Fitting a nanobody to an acyl carrier protein

How does a binder cover greasy side chains when carboxylates sit right beside them? Leucines and valines favor being buried, while aspartates and glutamates resist giving up their water unless offered a polar partner. A largely helical site on an acyl carrier protein from Actinomycetes poses this problem for a nanobody.

Target: MNGQRKGNPVSAEITLNTSELRELVADTLDVESSALTDDALFIEELGVDSVVALELAVTLEQRYGIRIPEEELVELRTFPDIRDLLSRKLGG

Starting nanobody: QLQLVESGGGLVQAGGSLRLSCTASGSAGAMGWFRQGPGKEREFVAVIFFGRGSTYYVDSVKGRFTISRDNAKNTLYLQMNSLKSEDTAVYYCAALGPSPILQFYWGKGTRVTVSS

Structure prediction before any mutation:
Amino acid sequence: MNGQRKGNPVSAEITLNTSELRELVADTLDVESSALTDDALFIEELGVDSVVALELAVTLEQRYGIRIPEEELVELRTFPDIRDLLSRKLGG
Amino acid sequence: QLQLVESGGGLVQAGGSLRLSCTASGSAGAMGWFRQGPGKEREFVAVIFFGRGSTYYVDSVKGRFTISRDNAKNTLYLQMNSLKSEDTAVYYCAALGPSPILQFYWGKGTRVTVSS
């Protein structure tokens, strides 16, 4: 019977690899991965402007197949914010 | 106060090509194209970010449209190939200035009509 594919739980295994995500974010922001610490503030400490922030959002949307509305984009101030958002969008 | 002037729109048969141009009056951190078809909301088409030169496209135009920039002329292009009737729209040039907040500047648009 074709209805017992169980593929959704297995094929929905979009495992968020934090190291790969950190490298993607650091590359997009044009900063060293070592500078992208969990406490580093994108705007105030890493100098991210709105253009780079939009580039990051589009990069994440394309890489992970998700949508990031503007009201969520403005809440992404640190790397953990991105990780947590992606966990919700991919796992939820 | 960035000003954007589009050109290159027109009437073309399906399968044909057009190249849109947009000249900016000043510096931008990114530029792109949006379009609004009959009875539709304005939608994203393509963007180029000038720092790293990265480009992104809406899925429906990937492989058919190419966004590019001539830095010397401060001009953005959209090469549109293999046009479909669904591409019929007013195409708007957009630009983002470097700032801590999102701020878009818009052109007045150029009409593209794709006849089948």
């Amino acid at each position: 019977m074709n209805g017992q594919r169980k593929g959704n739980p297995v094929s929905a295994e979009i495992t968020l690899n934090t190291s790969e995500l950190r490298e993607l974010v650091a590359d997009t922001l044009d900063v060293e991965s070592s500078a992208l610490t969990d406490d580093a503030l994108f705007i105030e400490e890493l100098g991210v402007d709105s253009v780079v922030a939009l580039e990051l959002a589009v990069t994440l949307e394309q890489r992970y197949g998700i949508r990031i509305p503007e009201e969520e984009l403005v809440e992404l101030r640190t790397f953990p914010d991105i990780r947590d958002l992606l966990s919700r969008k991919l796992g939820g | 106060q960035l000003q954007l002037v589009e050109s290159g729109g027109g009437l073309v048969q399906a399968g044909g090509s057009l190249r849109l141009s947009c000249t900016a009056s000043g510096s931008a951190g990114a530029m792109g194209w949006f379009r609004q078809g009959p009875g539709k909301e304005r939608e994203f088409v393509a963007v180029i970010f000038f720092g790293r030169g990265s480009t992104y496209y809406v899925d429906s135009v990937k492989g058919r449209f190419t966004i590019s920039r001539d830095n010397a002329k401060n001009t953005l292009y959209l090469q549109m190939n293999s046009l479909k009737s669904e591409d019929t729209a007013v195409y708007y040039c957009a630009a983002l200035g470097p700032s801590p907040i999102l701020q878009f500047y818009w052109g007045k648009g150029t009409r593209v009509t794709v006849s089948s």

All structures and effects on binding described here are computed predictions, not laboratory measurements. Residues are numbered sequentially along each chain, without an antibody scheme. Each mutant is made from, and compared with, the best design so far, called the parent.

At the start, the binder's Phe49 lies against the target's Val51, Leu54 and Glu55. Binder Arg52 forms salt bridges with target Asp27 and Glu55, and binder Tyr56 covers target Val58, Thr59 and Gln62. The nanobody's third binding loop reaches target Ser50, Leu54 and Glu70.

1. Ile101 to Phe with Leu102 to Asp is expected to hurt. In the parent, Ile101 makes a backbone hydrogen bond to target Ser50, and Leu102 rests on target Ser50 and Glu70. An aspartate could repel that glutamate, but the mutant has no reliable bound model in which to check.

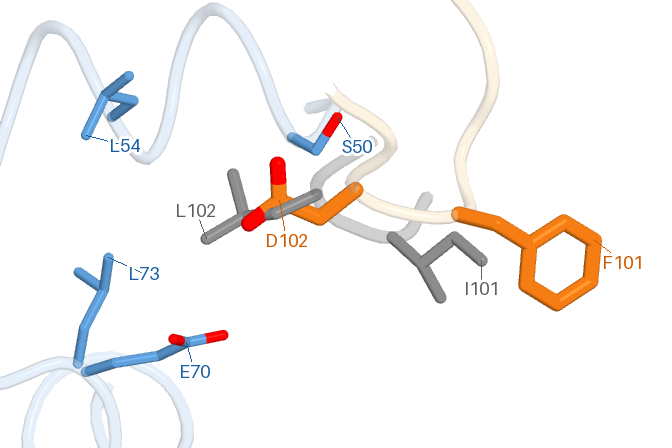
Ile101 to Phe and Leu102 to Asp, overlaid on the parent's pose near target Ser50, Leu54, Glu70 and Leu73, with old side chains gray, new ones orange and target residues blue. Only one of the repeated predictions is pictured each time, with dashes for its possible hydrogen bonds; some don't hold up in repeat predictions, and the text doesn't count them.

2. Phe49 to His gives a predicted loss. The mutant cannot be placed on the target with confidence. Histidine keeps a ring but is smaller and more polar, so it probably makes a poorer cover for target Val51 and Leu54.

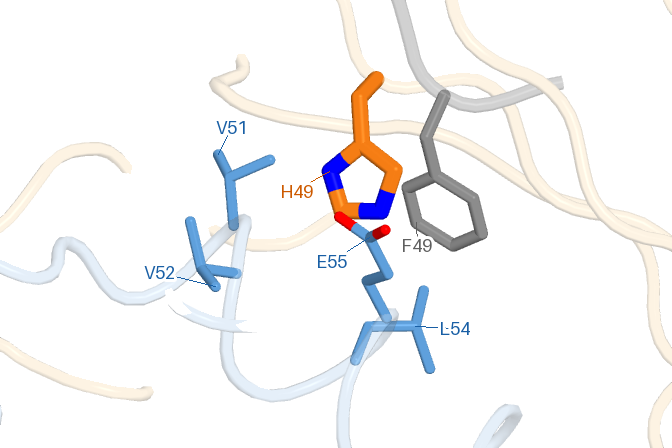
Phe49 to His beside target Val51, Val52, Leu54 and Glu55.

3. Arg52 to Tyr with Leu102 to His brings a large predicted loss. Tyrosine cannot replace the arginine's salt bridges to target Asp27 and Glu55. That is a plausible cause, though the complex is uncertain and the histidine may share the blame.

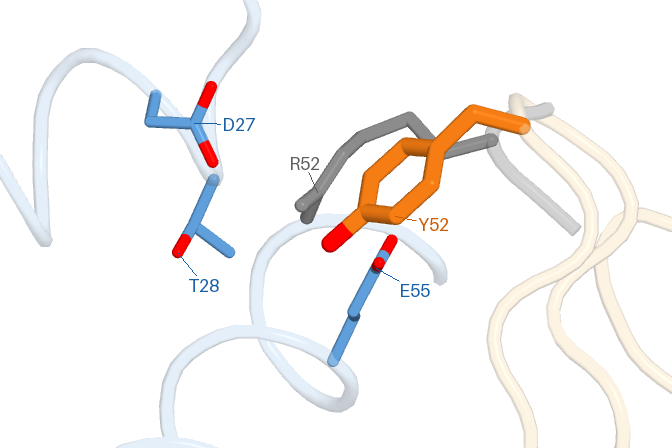
Arg52 to Tyr, overlaid on the parent's pose near target Asp27, Thr28 and Glu55.

4. Gly29 to Glu, Leu96 to Arg and Pro98 to Thr together are expected to hurt badly. The parent's Gly29 grazes target Val51, its Leu96 leans on target Leu54, and its Pro98 has no lasting contact. Putting charges beside these nonpolar residues may be costly, but no dependable pose emerges to show it.

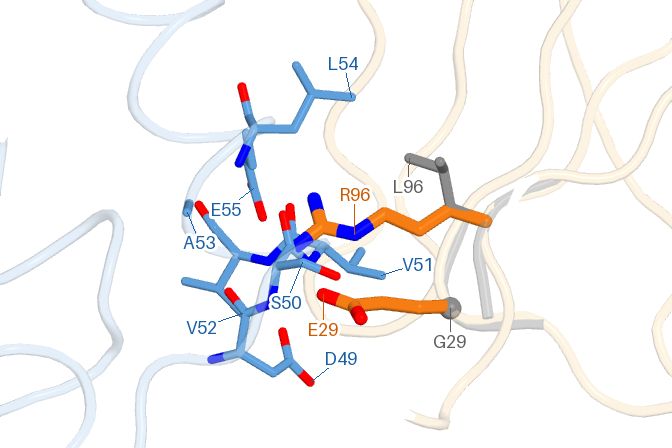
Leu96 to Arg and Gly29 to Glu, overlaid on the parent's pose along target Asp49 through Glu55.

5. Phe49 to Met with Tyr56 to Ser produces a large predicted loss. Two rings that lay along the target helix from Val51 to Gln62 give way to a flexible chain and a small hydroxyl group. The binder's placement becomes uncertain, perhaps because so much packing surface is gone.

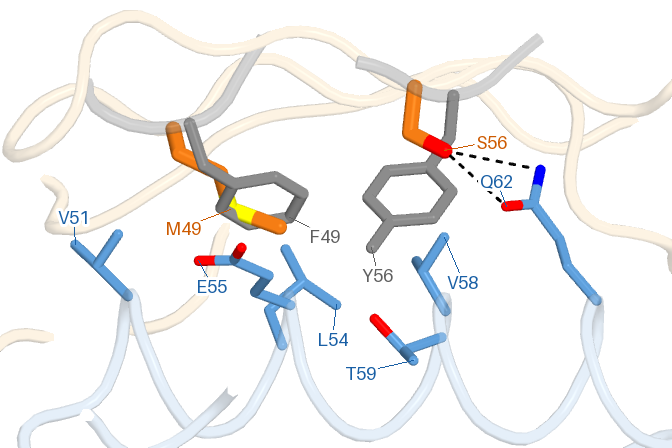
Phe49 to Met and Tyr56 to Ser beside target Val51, Leu54, Glu55, Val58, Thr59 and Gln62.

6. Phe49 to Leu, Pro98 to Val and Pro100 to Tyr are expected to hurt substantially. The parent's two prolines contribute little direct contact, although they may stiffen the loop. With no trustworthy pose, a looser loop cannot be told apart from the loss of the ring over target Val51 and Leu54.

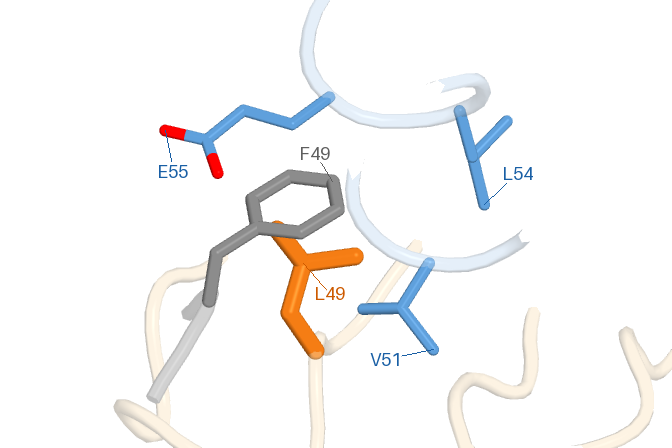
Phe49 to Leu beside target Val51, Leu54 and Glu55.

7. Gly51 to Arg yields a predicted gain. Where glycine had no stable contact, the arginine forms a salt bridge with target Glu55, hydrogen-bonds to the backbone of target Thr28 and lies against target Val52. A charged tip on a hydrocarbon stem appears to suit this mixed surface. This mutant becomes the parent.

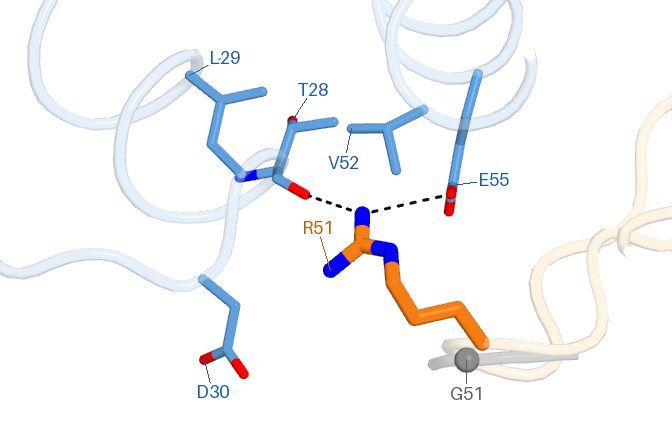
Gly51 to Arg beside target Thr28, Leu29, Asp30, Val52 and Glu55.

8. Ser54 to Arg, Gly97 to Ile and Ile101 to Thr are expected to help. Binder position 54 trades a hydrogen bond with target Glu55 for a salt bridge with target Asp27. Ile97 only brushes the target, and Thr101 lacks the old backbone bond to target Ser50. Elsewhere, binder Arg52 gains a hydrogen bond to the backbone of target Asp27, while binder Leu96 and Pro98 settle against target Val51. No single edit can take the credit, and all three carry forward.

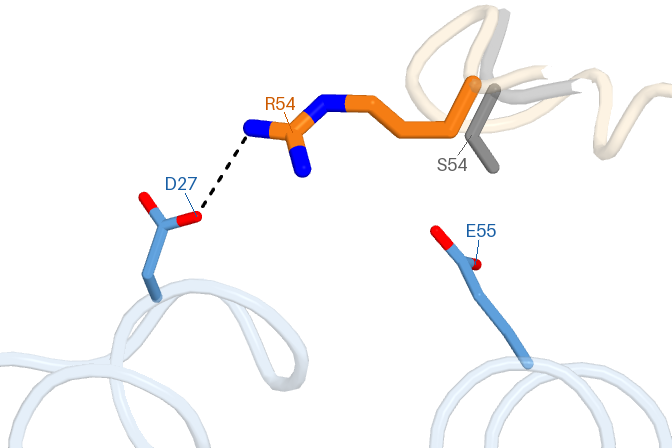
Ser54 to Arg beside target Asp27 and Glu55.

9. Phe49 to Leu, this time alone, causes a large predicted loss. Leucine still meets target Leu54 and Glu55 but no longer reaches target Val51. Binder Arg54 also loses its salt bridge, and new links from binder Arg52 and Ile97 to target Asp30 and Ser50, respectively, do not compensate. Alongside the histidine result, this suggests the position needs a side chain both broad and nonpolar.

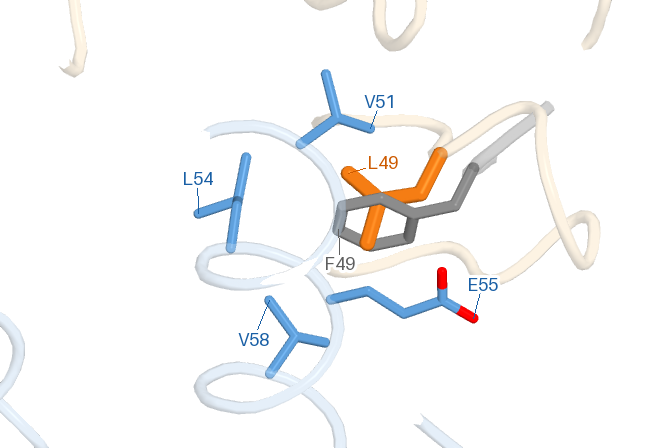
Phe49 to Leu beside target Val51, Leu54, Glu55 and Val58.

10. Arg51 to Met with Tyr56 to Ser is expected to hurt severely. Methionine keeps none of the arginine's contacts. Serine hydrogen-bonds to target Gln62 but gives up the tyrosine's packing and its bond to target Thr59. Binder Arg52 also lets go of target Asp27. A new salt bridge from binder Arg54 to target Glu55 and added loop contacts evidently fall short of repairing this.

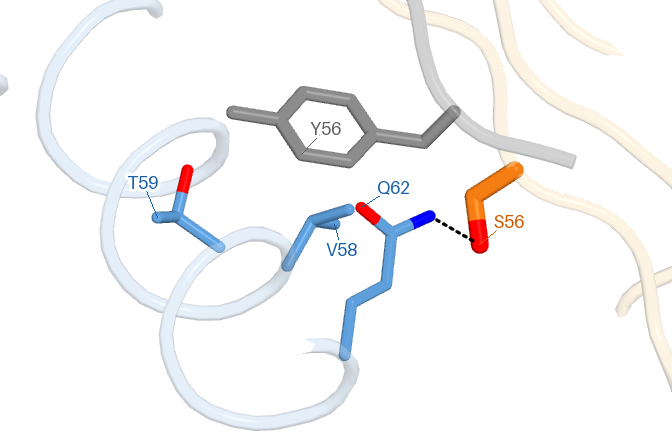
Tyr56 to Ser beside target Val58, Thr59 and Gln62.

11. Arg54 to Thr with Leu102 to Ile leaves the prediction about the same. Threonine packs against and hydrogen-bonds to target Glu55, replacing the bridge to target Asp27, while isoleucine touches target Ser50 but not Glu70. Binder Arg52 gains contacts as binder Arg51, Tyr56 and Phe104 lose some. The changes seem to cancel, and the parent stays.

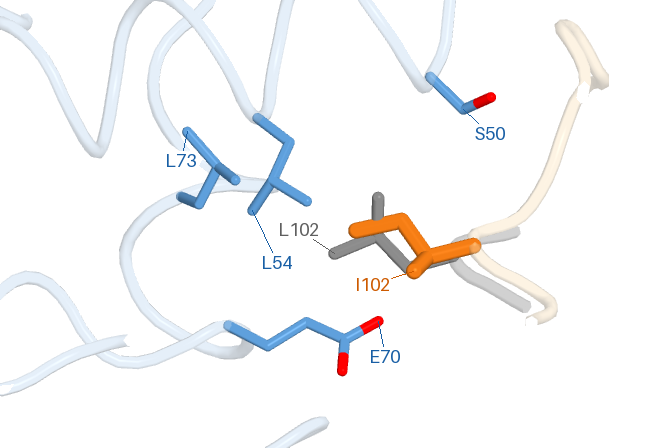
Leu102 to Ile beside target Ser50, Leu54, Glu70 and Leu73.

12. Arg51 to Gly with Thr101 to Leu results in a predicted loss. The arginine's contacts with target Thr28, Val52 and Glu55 vanish, while binder position 101 skims target Ser50 either way. The reversion is the likelier cause, since it undoes the gain isolated in mutant 7.

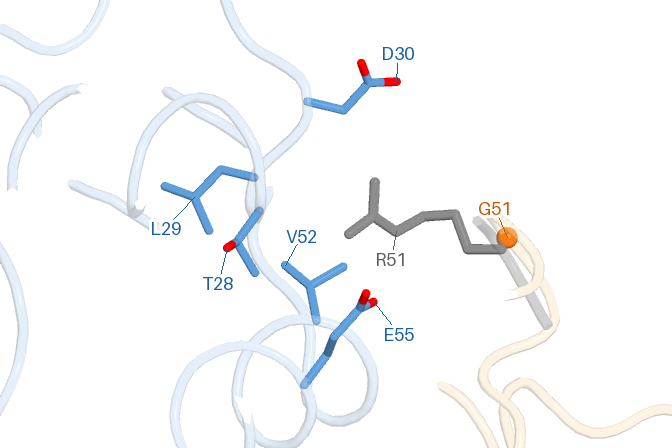
Arg51 to Gly beside target Thr28, Leu29, Asp30, Val52 and Glu55.

13. Leu102 to Ile alone is expected to make little difference. Isoleucine keeps target Ser50 and Glu70 and adds target Leu54, and binder Ile97 gains a backbone bond to target Ser50. Extra contacts need not mean a better design, and the parent stays. Comparison with mutant 11 also suggests that the binder's Arg54 is replaceable.

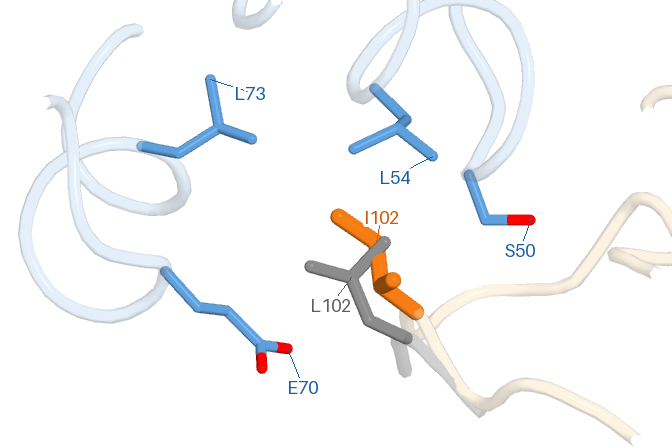
Leu102 to Ile near target Ser50, Leu54, Glu70 and Leu73.

14. Phe49 to Asn with Thr101 to Gly leads to a large predicted loss. No convincing complex is modelled. A small amide is probably a poor partner for target Val51 and Leu54, consistent with the other replacements of this ring, though glycine may also loosen the loop.

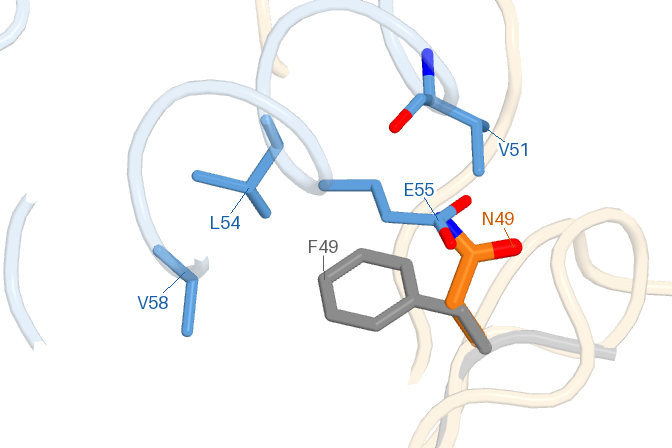
Phe49 to Asn, overlaid on the parent's pose near target Val51, Leu54, Glu55 and Val58.

15. Leu96 to Ala with Leu102 to Ile is expected to help. Alanine only grazes target Val51 and Leu54, where leucine had packed. Binder Ile102 now rests on target Glu70 and Leu73, and binder Ile97 makes its backbone bond to target Ser50. Since the isoleucine alone was neutral, the alanine makes the difference in this pairing, perhaps by giving the loop room to settle. Both edits carry forward.

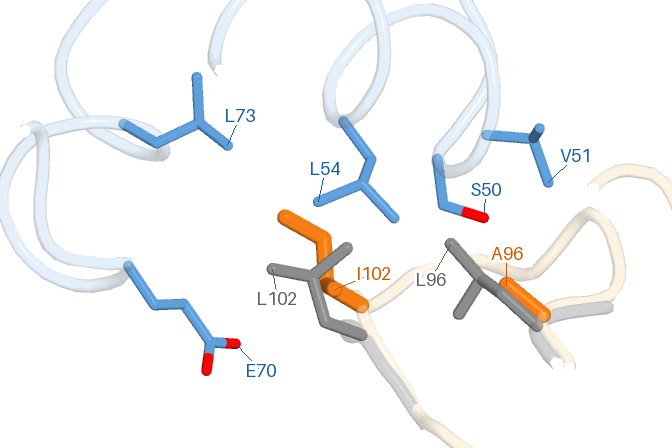
Leu102 to Ile and Leu96 to Ala beside target Ser50, Val51, Leu54, Glu70 and Leu73.

16. Ala96 to Arg with Pro98 to Ile gives a predicted loss. The arginine forms a salt bridge with target Glu70, bonds to the backbone of target Ser50 and lies on target Leu54. Isoleucine keeps the proline's contacts with target Asp49 and Val51. These contacts do not explain the result, though binder Ile102 loses target Leu73, which may reflect crowding. The parent stays.

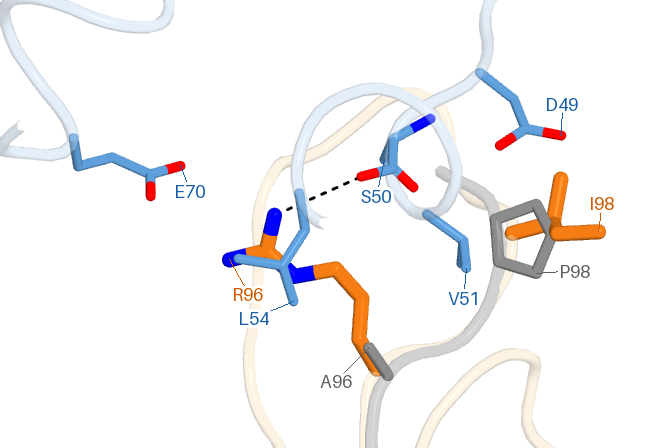
Pro98 to Ile and Ala96 to Arg beside target Asp49, Ser50, Val51, Leu54 and Glu70.

The best design is mutant 15, a large predicted gain over the start with a confidently modelled interface. It carries Gly51 to Arg, Ser54 to Arg, Leu96 to Ala, Gly97 to Ile, Ile101 to Thr and Leu102 to Ile.

Final nanobody: QLQLVESGGGLVQAGGSLRLSCTASGSAGAMGWFRQGPGKEREFVAVIFFRRGRTYYVDSVKGRFTISRDNAKNTLYLQMNSLKSEDTAVYYCAAAIPSPTIQFYWGKGTRVTVSS

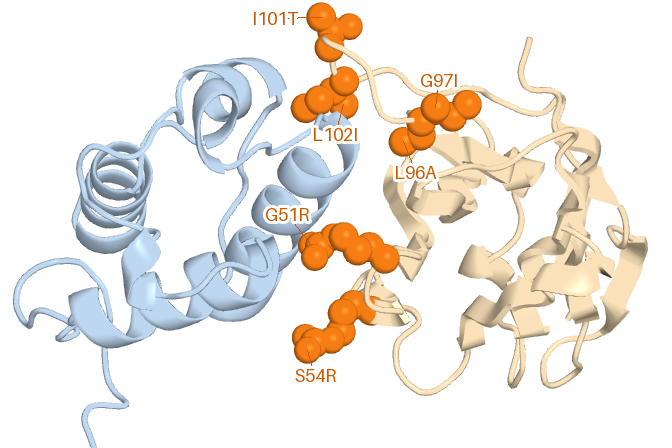
The final complex, with the target pale blue, the binder pale orange and side chains that differ from the start as orange spheres.

For this target, the predictions favor aromatic rings along the helix and arginines facing the neighboring acids. The binder's Phe49 covers target Val51, Leu54, Glu55 and Val58, and its Tyr56 extends that cover to target Thr59 and Gln62. Binder Arg51 and Arg52 both pair with target Glu55, and the latter also holds target Asp27. Single edits support Phe49 and Arg51, whereas the case for Arg52 and Tyr56 rests on contacts and combined edits.

In the third loop, the predictions favor a small residue at binder position 96 together with an aliphatic one at 102 that reaches target Leu73. Binder Ile97 and Ser99 supply backbone hydrogen bonds to target Ser50, while binder Pro98 and Phe104 cover target Val51 and Leu54, respectively. The predictions argue against smaller or more polar replacements for the binder's Phe49 and against removing its Arg51. Less certainly, they disfavor giving up its Arg52 or Tyr56, or placing arginine at 96 or a polar side chain at 102.